Minibinder variants against a Puccinia retrotransposon gag domain-containing protein

Target, possibly one domain of the full protein: MAEPEVIESVKIKPPHGKSLKFDGTNVERFLSQYQVAACLDRASGRDMAKQLFFFVDDSLLDVLETLEGYEPPDWPKLKASMLSYWEDIDSAKFTTSDIKALKEDWLTRGGVSSVSDYQALRKEWEPIQSYLVVKGHIESVEEIRNDFYQSFWLASRRESGTNFSRMKR

Starting binder, 85 residues: SEYEAELEELLKDFLPEEQEEIRRLVRRIEEGDLEEAEEAKEEARDAIQSIDVEHAEGGIGNLVFLDLYMLVGRVYREKKARAAQ

Predicted starting complex, target first:
């Protein structure tokens, strides 16, 4: 076989004083920025695959090394692998954090204390719950049942005697 | 210490001058104050990238460069942790 071709490699640098670091979020934005930086330096696809880890947060390097296209270096495969791994995280309409935030918002306002409050909570809760179940972020509503129940909880409401347990029946 | 054997194994296929440059920078991380250690860490990682570029046809595998990069980061983090105690 012929000797390996001499490949002119170039060092990929962040454009003009800007930070370029992937933190696990906004994978499409990061990849766009990385490709621009590589293009400005006239880097090959091989350069891009080999040097990507210099621009990835240390906490993610264990994941990166497992992706198809990292070793052996193949930029189209590696780019597709990154999109596949991180795209669902970036594109999630709702997460379990949205349920917790909704609960905390209600607790900050004194908790659910009337039929009107209950109807407002359900109107906000049900779309998030449906999304989380349909997309597989939770296996069932049971996983967030405690957060729903806590929306009725007030440290001071035991003293008021409000009884919302009957509403669930 | 704990990382020196790992460092020497990772460097074994590098050119002698590359090995010495990386050793010197890692030593600076250990011996300097925190500001110098951070600077030495960044210089070591930059040197690793430059060496990676010079080994275009892969006499040294890509995982070796990644492991070396991570080792440099770990030495710095352990130094920071010790200084905080």
């Amino acid at each position: 076989m012929a000797e390996p071709e001499v490949i002119e490699s170039v060092k990929i640098k962040p454009p003009h004083g800007k930070s370029l670091k992937f933190d696990g979020t906004n994978v499409e934005r990061f990849l766009s920025q990385y490709q621009v930086a590589a293009c400005l330096d006239r880097a090959s696809g091989r350069d891009m695959a080999k040097q990507l880890f210099f621009f990835v947060d240390d906490s993610l390097l264990d994941v990166l090394e497992t992706l198809e296209g990292y070793e052996p270096p193949d930029w189209p495969k590696l780019k597709a692998s990154m999109l596949s791994y991180w795209e669902d995280i970036d594109s999630a309409k709702f997460t379990t954090s949205d349920i917790k935030a909704l609960k905390e918002d209600w607790l900050t306002r004194g908790g659910v204390s009337s039929v009107s409050d209950y109807q407002a909570l359900r109107k906000e809760w049900e779309p998030i719950q449906s999304y989380l179940v349909v997309k597989g972020h939770i296996e069932s509503v049971e996983e967030i049942r405690n957060d729903f129940y806590q929306s009725f909880w007030l440290a001071s409401r035991r003293e008021s005697g409000t009884n919302f347990s009957r509403m669930k029946r | 210490s704990e990382y020196e054997a790992e460092l020497e194994e990772l460097l074994k296929d590098f050119l002698p001058e590359e090995q010495e440059e990386i050793r010197r920078l890692v030593r600076r991380i250990e011996e300097g104050d925190l500001e110098e250690a951070e600077e030495a860490k960044e210089e070591a990682r930059d040197a690793i990238q430059s060496i990676d570029v010079e080994h275009a046809e892969g006499g040294i595998g890509n995982l070796v460069f990644l492991d070396l990069y991570m080792l440099v980061g770990r030495v710095y983090r352990e130094k920071k942790a010790r200084a905080a105690q």

The site centers on the target's hydrophobic F53, F54 and L61, bordered by basic K11, R46 and K50 and acidic D58, D62 and E65. The binder covers it with helices 3 and 4 and their connecting loop. All structures and binding outcomes here are computed predictions, not measurements.

Trial 1. I48G removes a helix 3 side chain that rests against target F54. The change is expected to reduce affinity sharply. No reliable pose emerges, probably because glycine both gives up hydrophobic contact and loosens the helix.

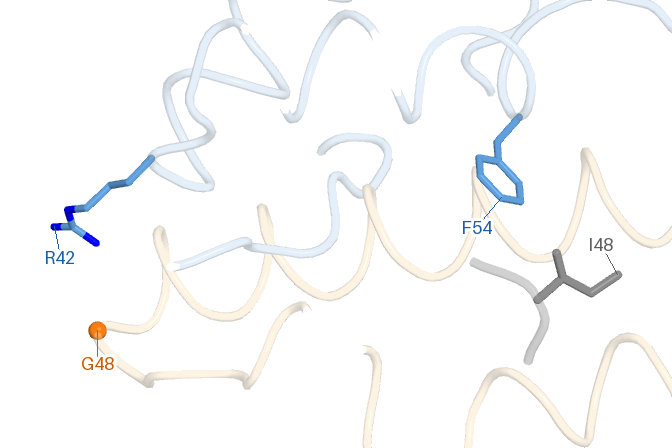
I48G overlaid on the earlier pose near target R42 and F54, with the old side chain gray, the new residue orange and target residues blue. These views use one predicted model apiece and draw its polar contacts as dashes; some don't hold up in repeat predictions, and the text doesn't count them.

Trial 2. G58W replaces a loop glycine that grazes target R46, while N62L replaces a helix 4 residue lying against target K50 and Y70. The pair badly underperforms the start in silico. The binder cannot be placed with confidence, and either change could be responsible.

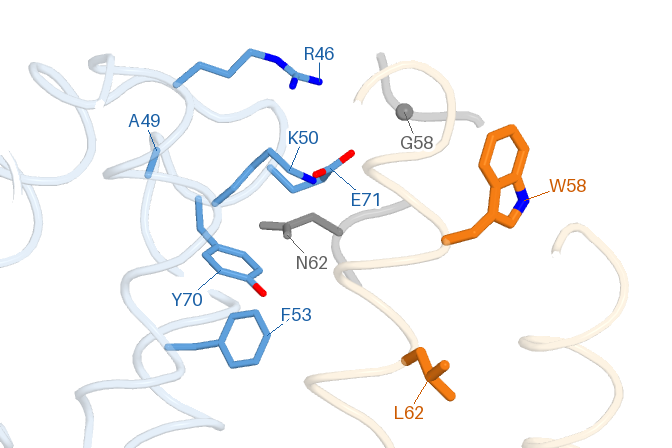
G58W and N62L overlaid on the earlier pose near target R46, K50 and Y70.

Trial 3. F65L and Y69D replace two helix 4 aromatics that touch target F53, with the tyrosine also reaching target F54 and L61. Predicted affinity falls steeply, and no dependable pose remains. A carboxylate facing a hydrophobic patch is a plausible cause, though this trial does not separate the changes.

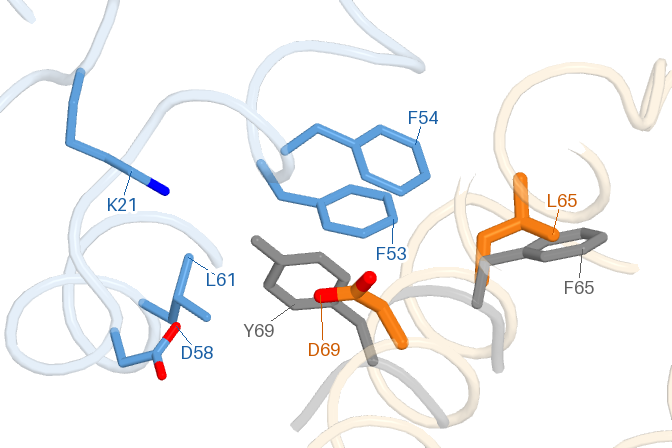
F65L and Y69D with target F53, F54 and L61.

Trial 4. G58E alone alters the loop glycine beside target R46. It is expected to reduce affinity greatly. Despite the complementary charge, the model finds no convincing pose. The loop may need a backbone shape that favors glycine, which would also fit trial 2.

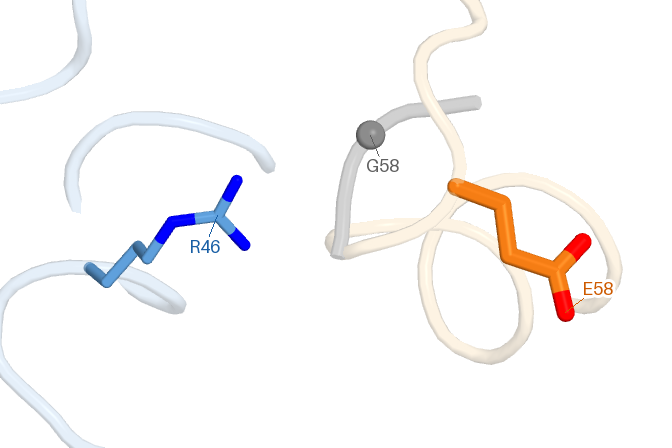
G58E overlaid on the earlier pose beside target R46.

Trial 5. M70R replaces a helix 4 methionine in contact with target L61. The variant outperforms the start in silico and becomes the running best. Arginine keeps that contact, hydrogen bonds to the L61 backbone and forms salt bridges with target D62 and E65. Its long stem and charged tip seem suited to this boundary between hydrophobic and acidic surface.

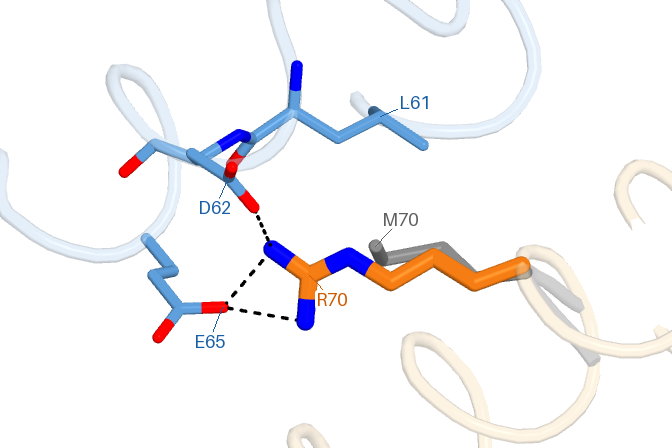
M70R with target L61, D62 and E65.

Trial 6. A56S adds a hydroxyl to a loop residue whose backbone hydrogen bonds to target R46. In silico it underperforms the running best by a wide margin. With no trustworthy pose, there are no contacts to explain the loss.

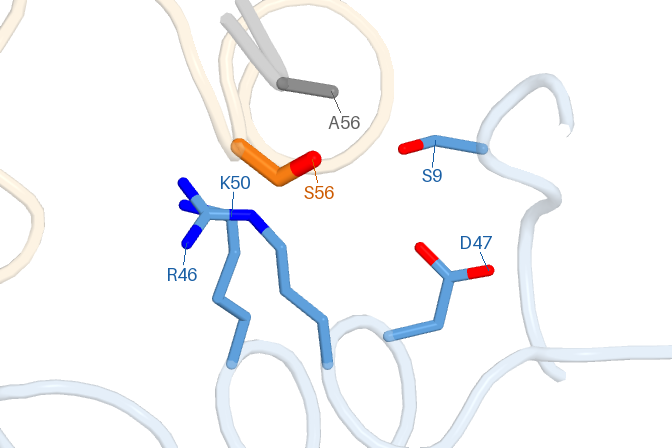
A56S overlaid on the earlier pose near target S9, R46 and K50.

Trial 7. L66W enlarges a helix 4 residue nestled among target F53, L61, E65 and Y70. This is expected to reduce affinity. Tryptophan keeps those neighbors and hydrogen bonds to target Y70, but binder N62 loses its hold on that tyrosine and binder F65 leaves target F53. The larger ring may crowd them away.

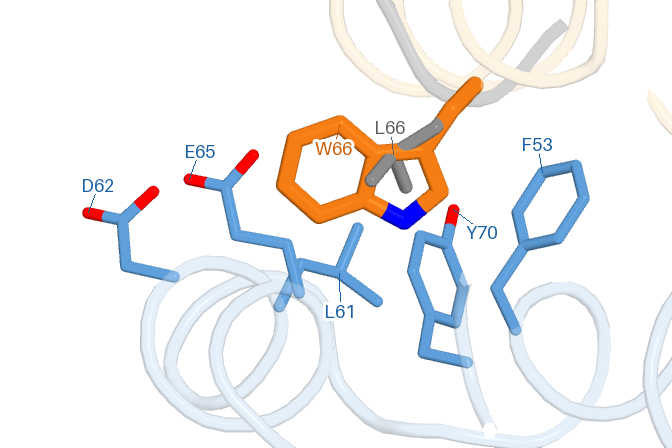
L66W among target F53, L61, E65 and Y70.

Trial 8. N62M replaces an asparagine that, in the running best, touches target K50 and Y70 and shares backbone hydrogen bonds with the latter. The variant strongly underperforms in silico. Methionine retains only the K50 contact, the binder shifts, and its R45 loses a salt bridge to target D58. A larger, nonpolar side chain probably fits poorly here.

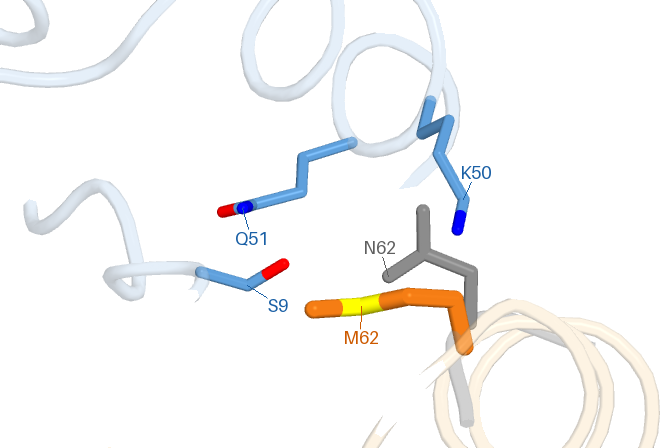
N62M near target S9, K50 and Q51, with the old binder overlaid on the new pose.

Trial 9. A56I and E57G alter the loop, where the alanine's backbone bonds to target R46 and the glutamate has no consistent partner. Together they are expected to reduce affinity substantially. No reliable pose results; added bulk at 56, added flexibility at 57 or both could be the cause.

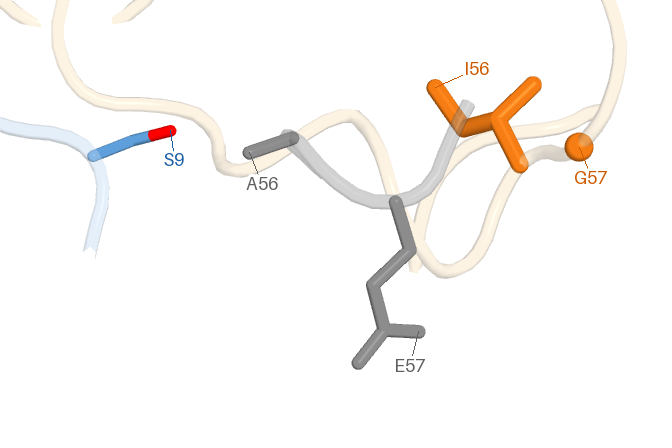
A56I and E57G overlaid on the earlier pose near target S9.

Trial 10. D52F replaces a helix 3 aspartate that forms a salt bridge with target K50 and touches target F54. It far outperforms the running best in silico and is carried forward with M70R. The ring lies against target K50, Q51 and F54, and the backbone of binder A56 now bonds to K50. Burying more nonpolar surface apparently outweighs the lost salt bridge and other costs: binder N62 and F65 lose their hold on target Y70 and F53, respectively, and binder R45 approaches the like-charged target K21.

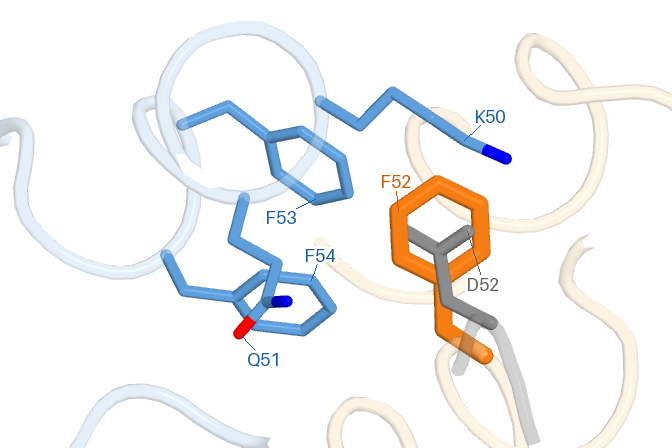
D52F with target K50, Q51, F53 and F54.

Trial 11. A56S returns, now with the alanine's backbone bonded to target K50. Predicted affinity is essentially unchanged, and the running best stands. Serine keeps that bond and adds one to target S9, perhaps merely replacing a bond to water. The contrast with trial 6 suggests that F52 makes the binder more tolerant of this change.

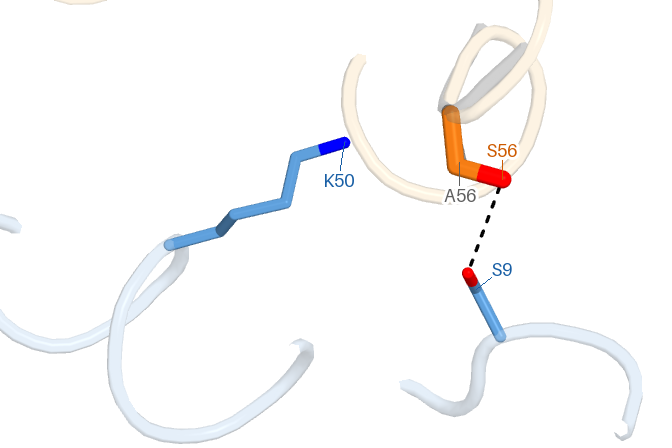
A56S with target S9 and K50.

Trial 12. L11I, at a helix 1 position without lasting target contact, accompanies the same A56S beside target K50. The pair performs about level with the running best in silico and is not kept. Binder I11 stays off the interface, and S56 bonds to target S9 instead of K50. Binder Y69 gains a bond to the backbone of target V56, and R70 gains contact with target L61, without evident net benefit.

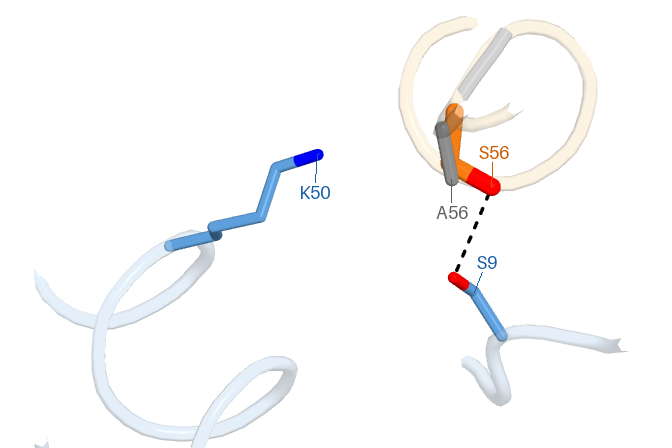
The A56S change of this pair, with target S9 and K50.

Trial 13. S50D replaces a helix 3 serine hydrogen bonded to target K11, and L63K replaces a helix 4 leucine that now only brushes target E65. The pair is expected to enhance affinity, and both join the running best. Binder D50 lies against K11 and forms a salt bridge with it, while K63 forms another with E65. Charge matching is the likely reason, though neither change is tested alone.

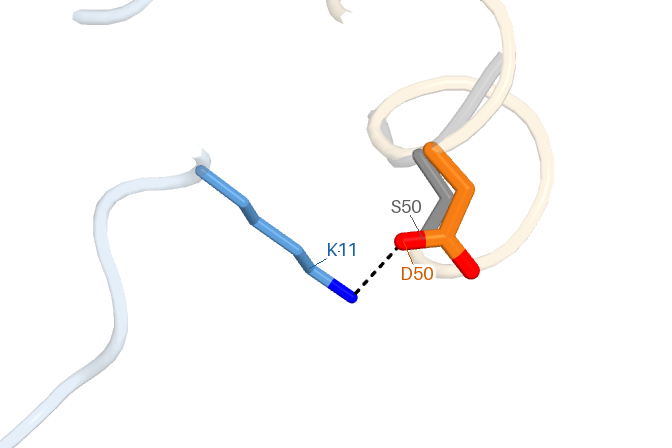
S50D with target K11.

Trial 14. N62G removes a side chain that at this stage hydrogen bonds to target E71. Modelled affinity holds about steady, so the asparagine stays. Glycine makes no persistent contact, suggesting that this bond adds little and that the trouble in trial 8 may come from methionine's bulk or that earlier background.

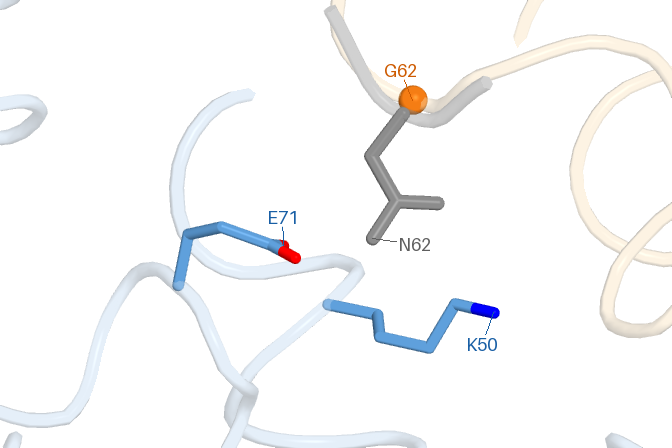
N62G near target K50 and E71.

Trial 15. Q49N shortens a helix 3 glutamine that touches target K11 and F54 and hydrogen bonds to target Q51 and the I12 backbone. A large drop in affinity is predicted. Asparagine keeps the packing but loses both hydrogen bonds, probably because its amide falls one methylene short.

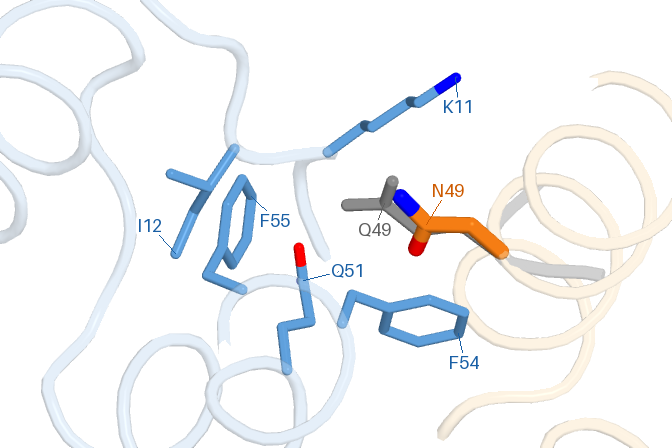
Q49N with target K11, I12, Q51 and F54.

Trial 16. F65L, now alone, replaces a helix 4 ring that only skims target F53. It underperforms the running best in silico. Leucine does settle against F53, but binder F52 loses contact with target F54, so the ring at 65 may support the interface indirectly.

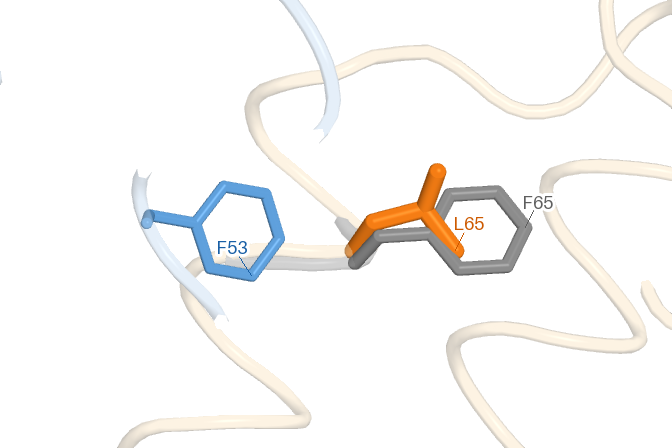
F65L with target F53.

The best design overall comes from trial 13 and carries S50D, D52F, L63K and M70R. It far outperforms the start in silico, with a confidently predicted interface.

Final binder: SEYEAELEELLKDFLPEEQEEIRRLVRRIEEGDLEEAEEAKEEARDAIQDIFVEHAEGGIGNKVFLDLYRLVGRVYREKKARAAQ

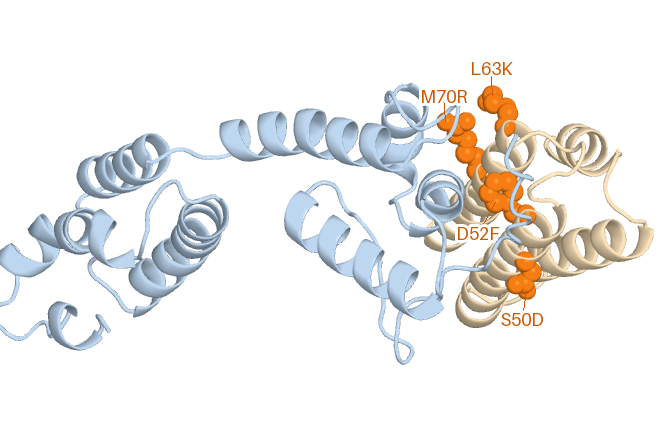
The final complex, with the target pale blue, the binder pale orange and side chains that differ from the start as orange spheres.

The predictions favor a binder that covers target F53, F54 and L61 with hydrophobic and aromatic side chains, here I48, F52, L66 and Y69, and keeps F65 alongside them. Binder position 49 is best served by glutamine, which reaches target I12 and Q51. Around this center, the favored design matches charges: binder D46 and D50 meet target K11, binder K63 and R70 meet the acidic patch of target D62 and E65, and binder R45 and R77 meet target D58, although positions 45, 46 and 77 are untested.

The predictions disfavor glycine at binder position 48, asparagine at 49, methionine at 62, leucine at 65, tryptophan at 66 and replacement of G58. Aspartate at 69 and isoleucine at 56 are suspect, but appear only in paired changes. An extra hydrogen bond, as at 56 or 66, is not by itself enough to raise predicted affinity.